The target was the bacterial ribonuclease VapC.

Target sequence: MKHYLIDTNIAIFYIKGKFDLKTKFDSLSIENCFISEITLAELKFGVENSKSVEKNRIALNKFLLGMNVLPILTCLDLYAKEKARLRKLGTPIADFDLLIGATAIVYNMVMVTNNTHHFDRINGINLEDWTKN

Starting minibinder sequence: MKLKEKFDKGFLNLARTILSPNLKYNKMTEKKIEIHTEIIYNMAKKKGIKVPKKEVKEAVKEAVELYKKGEWEKLLIV

Predicted complex (target, then binder):
């Protein structure tokens, strides 16, 4: 069974009902979909930074009831090795994106993002963009 | 059963680390218990920790019950 790591943008699109992502998540069963603790932190920041904090906190909590969350602690060694490699190549990746990508690799998951170009230089990563046909 | 008596510290630390964010944020249904069992089992194998999948599932179920009882600290290894 394939497992999917959902990046922050895809999670936001799903919560807001964009790109028909509900149909995609329903077809794959949400139990096979995961987010990193980094994505969780970004979603929590988005709630606190929104115009309707309490309403959006309720929406986030509802989303989290269905989702699986993966820790970053298990991903730090890979993150460090990849960051050093990419820096030597002159092609760095932003830390949050690299931590999320490292999580996908450590847990053997397909990373779902609408920004595949941001991640495609991470060794061993498998990417899908669910916002495109 | 006492998890510390049946499982080594390395396995218990791994299971606690992977389960902790989920127990805080979502309900652990039977289907999710099975999925997390598979995730923890595969990570344990990668680390050279040999625990049968059935026993990993028993550990996950007991850990979930400890959390529900407010006894999560019994999984802390230090």
């Amino acid at each position: 069974m394939k497992h999917y790591l959902i990046d922050t943008n895809i999670a936001i699109f799903y919560i807001k009902g964009k790109f028909d992502l509900k149909t995609k998540f329903d077809s794959l069963s949400i139990e096979n979909c995961f987010i990193s603790e980094i994505t969780l932190a970004e979603l929590k920041f988005g709630v606190e930074n929104s115009k309707s904090v309490e309403k959006n906190r309720i929406a986030l909590n509802k989303f989290l009831l269905g989702m699986n969350v993966l820790p970053i602690l298990t991903c730090l060694d890979l993150y460090a090795k990849e960051k050093a490699r990419l820096r030597k190549l002159g092609t760095p990746i932003a830390d949050f994106d690299l931590l999320i990508g490292a999580t996908a690799i450590v847990y053997n998951m397909v990373m779902v993002t609408n920004n595949t170009h941001h991640f495609d230089r991470i060794n061993g990563i498998n990417l899908e963009d669910w916002t495109k046909n | 059963m006492k998890l510390k008596e049946k499982f080594d510290k390395g396995f218990l630390n791994l299971a606690r680390t992977i389960l902790s964010p989920n127990l805080k944020y979502n309900k652990m249904t039977e289907k999710k218990i099975e999925i997390h069992t598979e995730i923890i089992y595969n990570m344990a194998k990668k680390k050279g920790i040999k625990v049968p999948k059935k026993e990993v599932k028993e550990a996950v179920k007991e850990a979930v019950e400890l959390y529900k009882k407010g006894e999560w600290e019994k999984l802390l290894i230090v």

All structures and binding effects here were computed rather than measured, and they may be mistaken.

## Trial 1: Lys27 and Glu38

We begin with Lys27→Glu/Glu38→Met in the binder. Lys27, in a loop, grazed target Leu65, while Glu38, on helix 2, grazed target His3. Predicted affinity fell, so the starting design remained the current lead. Glu27 still only brushed Leu65, Met38 found no stable partner, and binder Lys32 lost its hydrogen bond to the backbone of target Met67. Other contacts appeared, however, leaving the cause unclear.

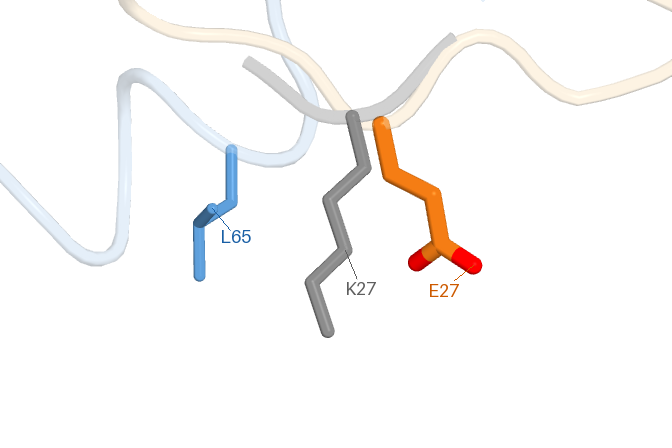
Lys27→Glu near target Leu65, with the old side chain gray, the new one orange and the target blue. These views use one predicted model apiece and draw its polar contacts as dashes; the text counts only contacts that most of the models share.

## Trial 2: Leu14 and Lys32

Next came Leu14→Thr/Lys32→Leu. Leu14, on helix 1, scarcely reached target Thr74, while Lys32, on helix 2, hydrogen-bonded to the target backbone at Leu65 and Met67. This variant was predicted to bind far worse, and it could not be placed reliably. A leucine side chain cannot donate hydrogen bonds, a plausible cause, though Thr14 may have contributed.

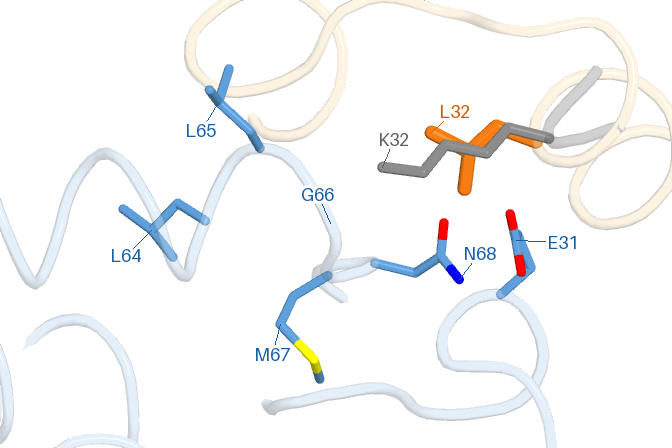
Lys32→Leu overlaid on the earlier design's pose, beside target Leu65, Gly66 and Met67.

## Trial 3: Lys32 and Ile35

Lys32→Arg/Ile35→Tyr changed that same backbone-binding lysine and a helix 2 isoleucine resting against target Glu31 and Phe34. Predicted affinity fell sharply. Arg32 bonded to target Asn68 and the Met67 backbone but let go of Leu65. Tyr35 left Phe34, lying against target Met1, Glu31 and Asn32. Both replacements may have been too large for the original fit.

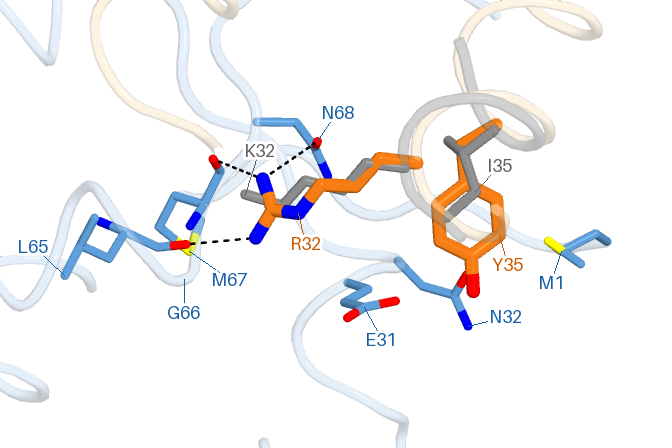
Lys32→Arg/Ile35→Tyr with target Met1, Glu31, Asn32, Met67 and Asn68.

## Trial 4: Asn26 and Ile35

Now consider Asn26→Gly/Ile35→Val. In the loop, Asn26 touched target Leu65 and hydrogen-bonded to the Met67 backbone, while Ile35 met target Glu31 and Phe34. The pair was expected to enhance affinity, and it became the current lead.

Val35 kept both partners with a smaller side chain. Gly26 only skimmed target Leu64 and Leu65, but binder Lys32 gained a hydrogen bond to the backbone of target Gly66. Perhaps less bulk or a more flexible loop let the lysine settle in, though neither mutation was tested alone.

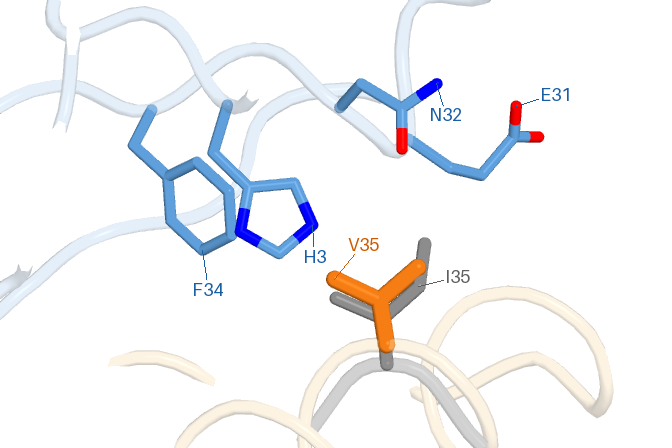
Ile35→Val among target His3, Glu31, Asn32 and Phe34.

## Trial 5: Ile18 and Asn22

On helix 1, Ile18→Trp/Asn22→Tyr replaced an isoleucine touching target Tyr107 and an asparagine that lay against target Val69 and hydrogen-bonded to its backbone. The change was expected to hurt badly. No dependable complex emerged, and the two aromatic side chains may have crowded the interface while sacrificing that bond.

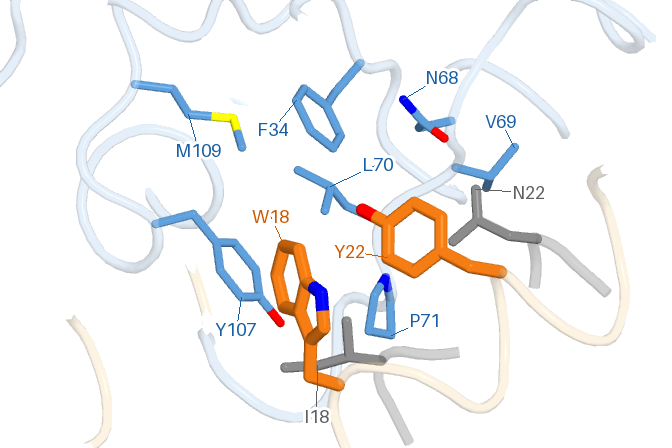
Ile18→Trp/Asn22→Tyr near target Phe34, Val69, Pro71 and Tyr107.

## Trial 6: Pro21 and Met43

Pro21→Trp/Met43→Thr involved both helices. Pro21, on helix 1, sat against target Glu37, Val69 and Pro71, and Met43, on helix 2, against target Val106 and Tyr107. Predicted affinity fell. Trp21 hydrogen-bonded to Glu37 and reached target Leu40 but lost Pro71, while Thr43 kept only Tyr107. The new contacts apparently did not repay the lost nonpolar packing.

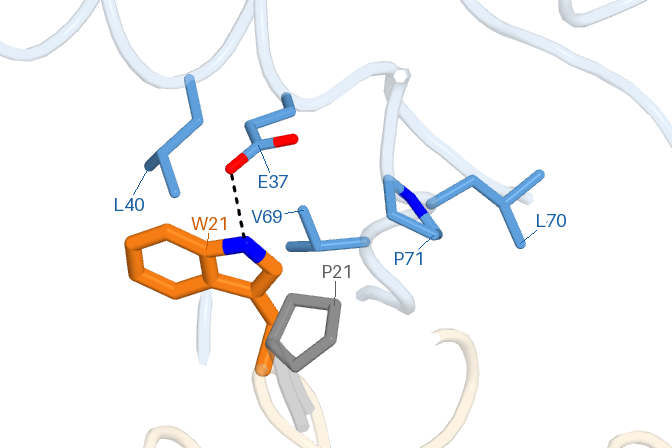
Pro21→Trp with target Glu37, Leu40, Val69 and Pro71.

## Trial 7: Ile18 and Met43

What about Ile18→Trp/Met43→Asn? Both original residues touched target Tyr107, and Met43 also met target Val106. The result was predicted to bind much worse. Trp18 spread across target Phe34, Leu70, Pro71 and Tyr107, but binder Pro21 lost its packing against target Glu37 and Pro71, and Asn43 hardly reached Tyr107. Tryptophan may have displaced its neighbor, while the short, polar asparagine probably covered the hydrophobic surface poorly.

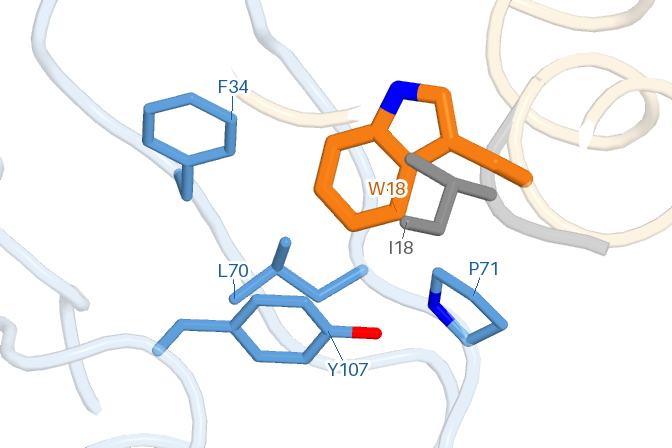
Ile18→Trp beside target Phe34, Leu70, Pro71 and Tyr107.

## Trial 8: Gly26 and Ile39

Gly26→Ile/Ile39→Tyr altered the glycine skimming target Leu64 and Leu65, and a helix 2 isoleucine nestled among target His3, Phe34 and Tyr107. Predicted affinity fell steeply, with no trustworthy binding arrangement. Tyrosine may have overfilled that site, or isoleucine may have restricted the loop.

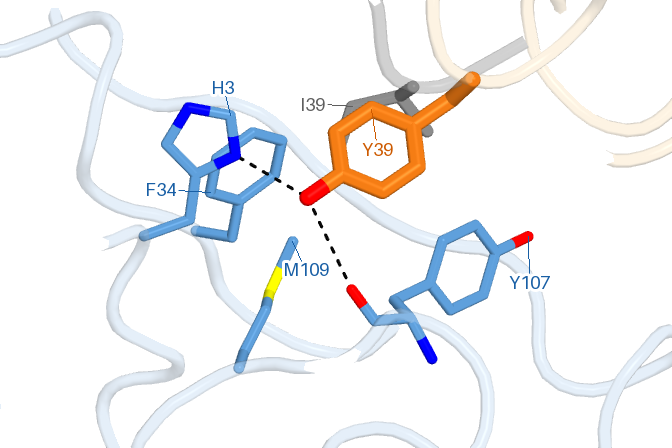
Ile39→Tyr among target His3, Phe34, Tyr107 and Met109.

## Trial 9: Ile18 and Lys32

Then came Ile18→Glu/Lys32→Arg. Ile18 leaned on target Tyr107, and Lys32 bonded to the target backbone at Leu65, Gly66 and Met67. These mutations were expected to reduce affinity greatly. Glu18 made only glancing contacts, and Arg32 traded the backbone bonds for a bond to target Asn68. Positive charge alone seemed unable to reproduce lysine's fit, and glutamate probably suited its nonpolar surroundings poorly.

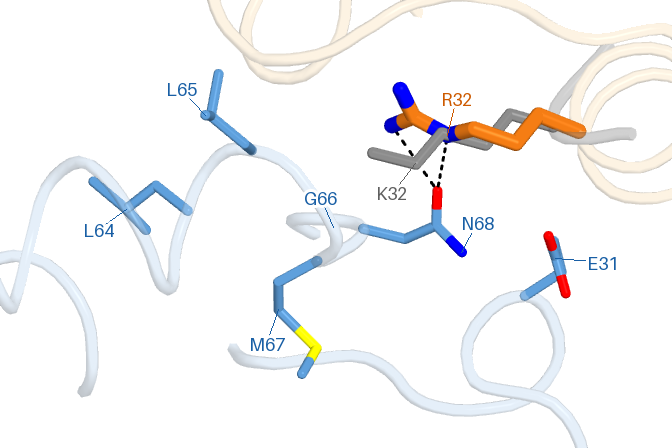
Lys32→Arg alongside target Leu65, Gly66, Met67 and Asn68.

## Trial 10: Ile18 and Met43

Ile18→Lys/Met43→Ser replaced two hydrophobic residues that shared target Tyr107. The variant was predicted to bind far worse. Its position on the target was uncertain, but a charge and a small hydroxyl would plausibly be poor substitutes for nonpolar packing around that ring.

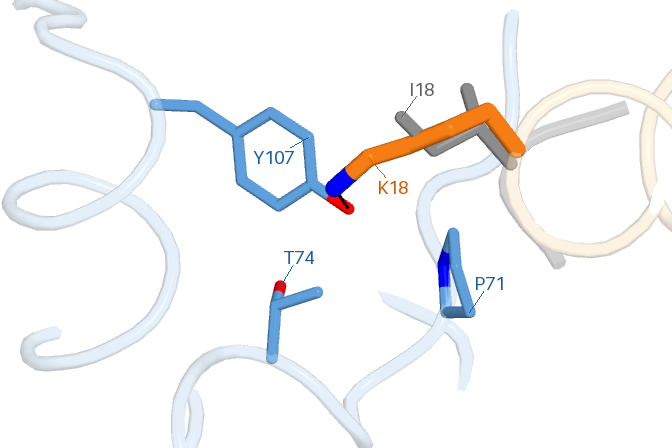
Ile18→Lys near target Pro71, Thr74 and Tyr107.

## Trial 11: Pro21 and Glu38

Take Pro21→Trp/Glu38→Met. In the current lead, Pro21 met target Glu37, Val69 and Pro71, and Glu38 rested on target His3. This combination was expected to hurt. Trp21 again bonded to Glu37 and lost Pro71, while Met38 only brushed His3. As in trial 6, binder Asn22 stopped packing against Val69, suggesting that the large ring disturbed its neighbors.

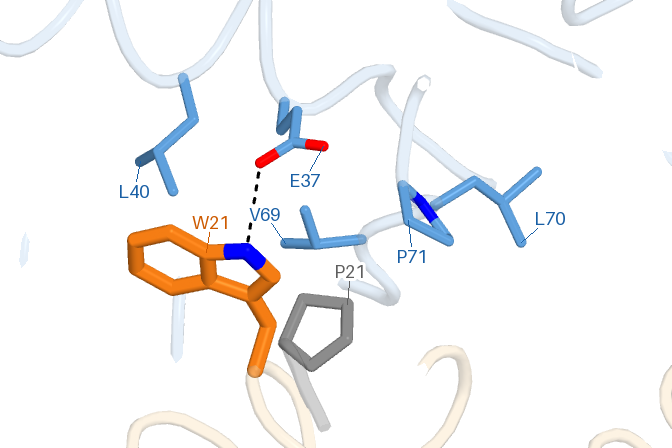
Pro21→Trp beside target Glu37, Leu40, Val69 and Pro71.

## Trial 12: Pro21 and Gly26

Pro21→Asp/Gly26→Asn changed the proline beside target Glu37 and restored asparagine where glycine skimmed target Leu64 and Leu65. Predicted affinity fell. Asp21 put a negative charge close to Glu37, probably causing repulsion. Asn26 regained its bond to the backbone of target Met67, but binder Lys32 lost its own bond there, and binder Ile18 lost its packing against target Tyr107.

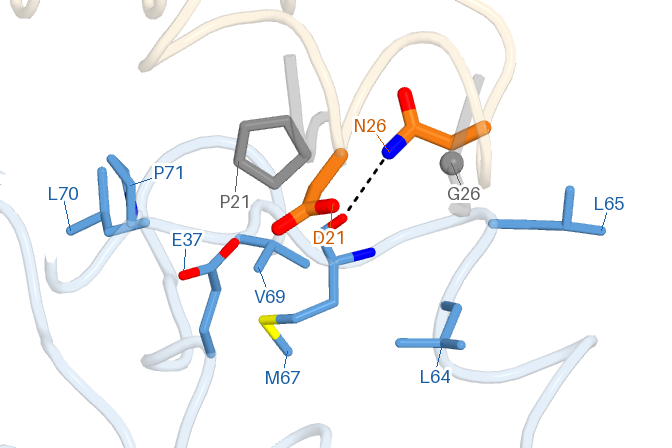
Pro21→Asp/Gly26→Asn with target Glu37, Leu65, Met67 and Val69.

## Trial 13: Asn22 and Lys31

Next was Asn22→Thr/Lys31→Ala. Asn22 touched target Val69 and bonded to its backbone, while Lys31, on helix 2, lay against target Glu31. Predicted affinity rose, and both mutations joined the current lead.

Thr22 preserved the backbone bond and now packed against target Asn68, while Ala31 still touched Glu31. A backbone-to-backbone hydrogen bond also formed between binder Lys27 and target Leu65. The shorter side chains may have allowed a closer fit, although their separate contributions remained unknown.

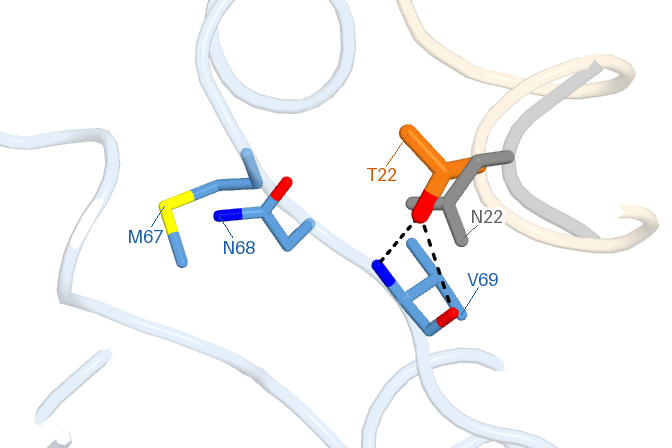
Asn22→Thr beside target Met67, Asn68 and Val69.

## Trial 14: Tyr25 and Ile39

Tyr25→Arg/Ile39→Val exchanged a helix 1 tyrosine resting on target Leu40 and the isoleucine contacting target His3, Phe34, Tyr107 and Met109. The pair was expected to reduce affinity severely. There was no reliable complex to inspect, but either mutation could have removed useful hydrophobic packing.

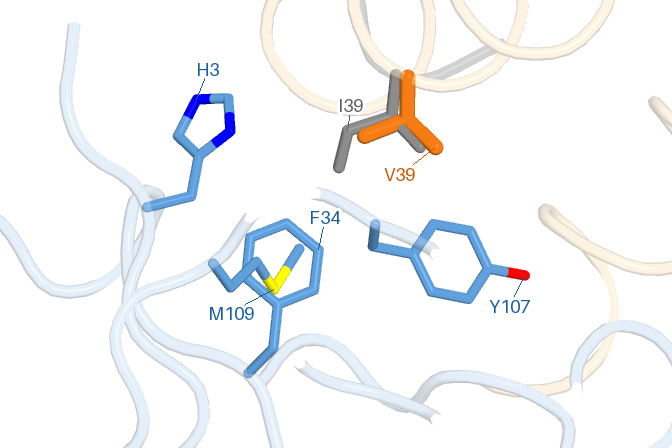
Ile39→Val overlaid on the earlier design's pose, with target His3, Phe34, Tyr107 and Met109.

## Trial 15: Pro21 and Met43

With Pro21→Ala/Met43→Arg, we return to the proline on target Glu37, Val69 and Pro71 and the methionine on target Val106 and Tyr107. Predicted affinity fell a long way, and the binding geometry was unresolved. Alanine perhaps offered too little surface, while arginine brought charge to a largely nonpolar patch.

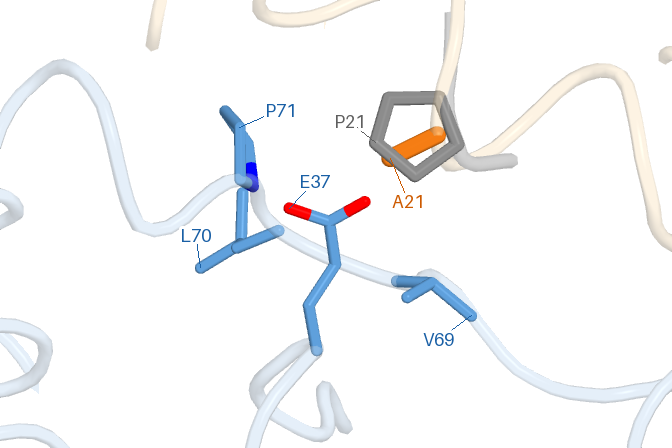
Pro21→Ala overlaid on the earlier design's pose, near target Glu37, Val69 and Pro71.

## Trial 16: Gly26 and Val35

Consider Gly26→Trp/Val35→Leu. Gly26 lightly touched target Leu64, Leu65 and Met67, and Val35 sat against target His3, Glu31 and Phe34. This design was predicted to bind much worse and had no convincing placement. Both side chains grew, so crowding was a possible cause.

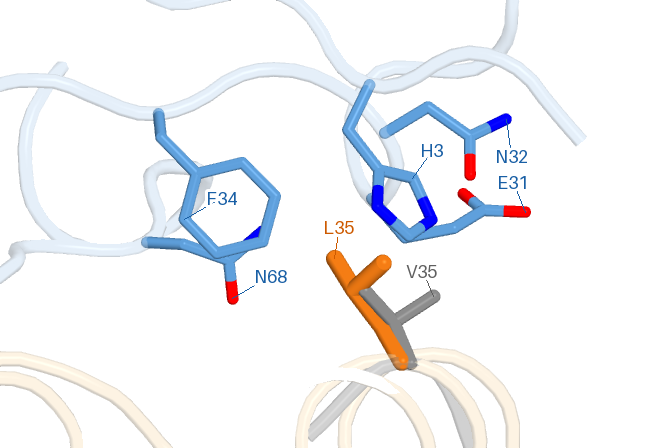
Val35→Leu overlaid on the earlier design's pose, beside target His3, Glu31 and Phe34.

## Trial 17: Gly26 and Ile39

Gly26→Glu/Ile39→Gln changed the same glycine near target Leu65 and the isoleucine among target His3, Phe34, Tyr107 and Met109. It was expected to hurt greatly. The new contacts could not be established, but burying a polar amide may have been costly, as may losing glycine's flexibility.

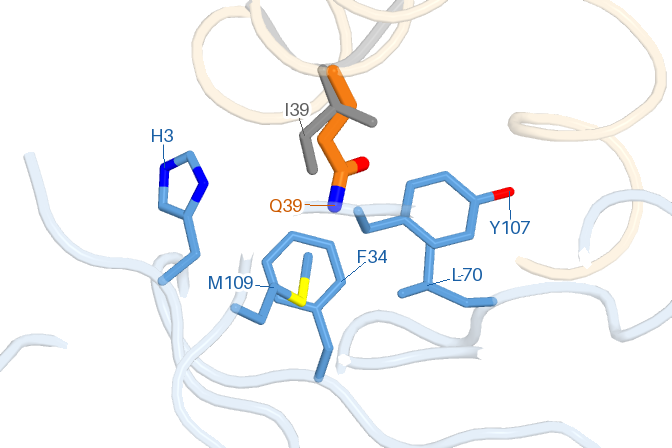
Ile39→Gln overlaid on the earlier design's pose, among target His3, Phe34, Tyr107 and Met109.

## Trial 18: Ile18 and Ile39

Ile18→Val/Ile39→Val removed one carbon from each of two isoleucines touching target Tyr107, with Ile39 also meeting target His3, Phe34 and Met109. Predicted affinity fell. Val18 made only faint contacts, and Val39 kept just Phe34 and Tyr107. Binder Lys27 and Lys32 also lost their bonds to the target backbone at Leu65 and Gly66, respectively. Valine seemed too short at one or both positions.

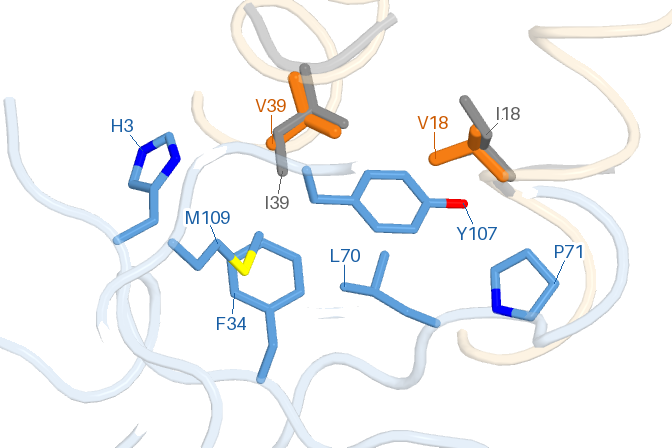
Ile18→Val/Ile39→Val with target His3, Phe34, Pro71, Tyr107 and Met109.

## What this target wanted

The best design came from trial 13. It carried Asn22→Thr/Asn26→Gly/Lys31→Ala/Ile35→Val and was predicted to bind far better than the start, with a confidently modelled interface.

Final sequence: MKLKEKFDKGFLNLARTILSPTLKYGKMTEAKIEVHTEIIYNMAKKKGIKVPKKEVKEAVKEAVELYKKGEWEKLLIV

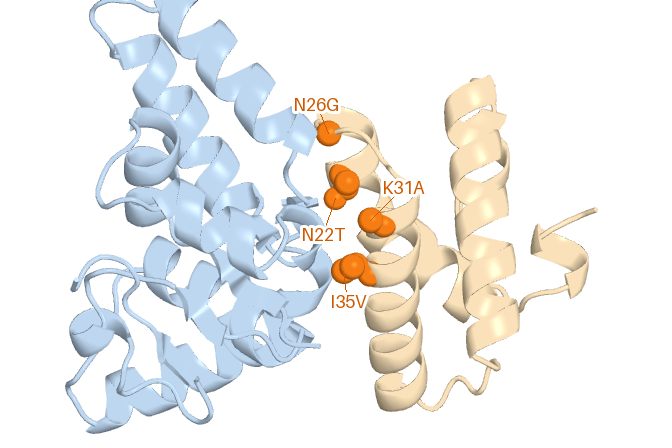
The final complex, with the target pale blue, the binder pale orange and side chains that differ from the start as orange spheres.

So what should we take away? First, the predictions favored hydrogen bonds to the target's exposed backbone from Leu65 to Val69. On the binder, these came from lysine at 32, a small polar threonine at 22 and the backbone of Lys27. Binder His36 added a bond to target Asn68, and binder Lys46 bonded to the backbone of target Val106.

Second, they favored medium-sized hydrophobic side chains around target Tyr107, supplied by binder Ile18, Ile39 and Met43. Binder Thr17 and Pro21 covered target Pro71, and binder Tyr25 covered target Leu40. Compact residues were favored at binder positions 26, 31 and 35.

Variants were predicted to fare worse with bulky aromatics at binder positions 18, 21, 22, 35 or 39, polar or charged residues at 18, 39 or 43, valines at both 18 and 39, an acid facing target Glu37, or leucine or arginine at 32. Because mutations always came in pairs, each of these preferences remained an inference.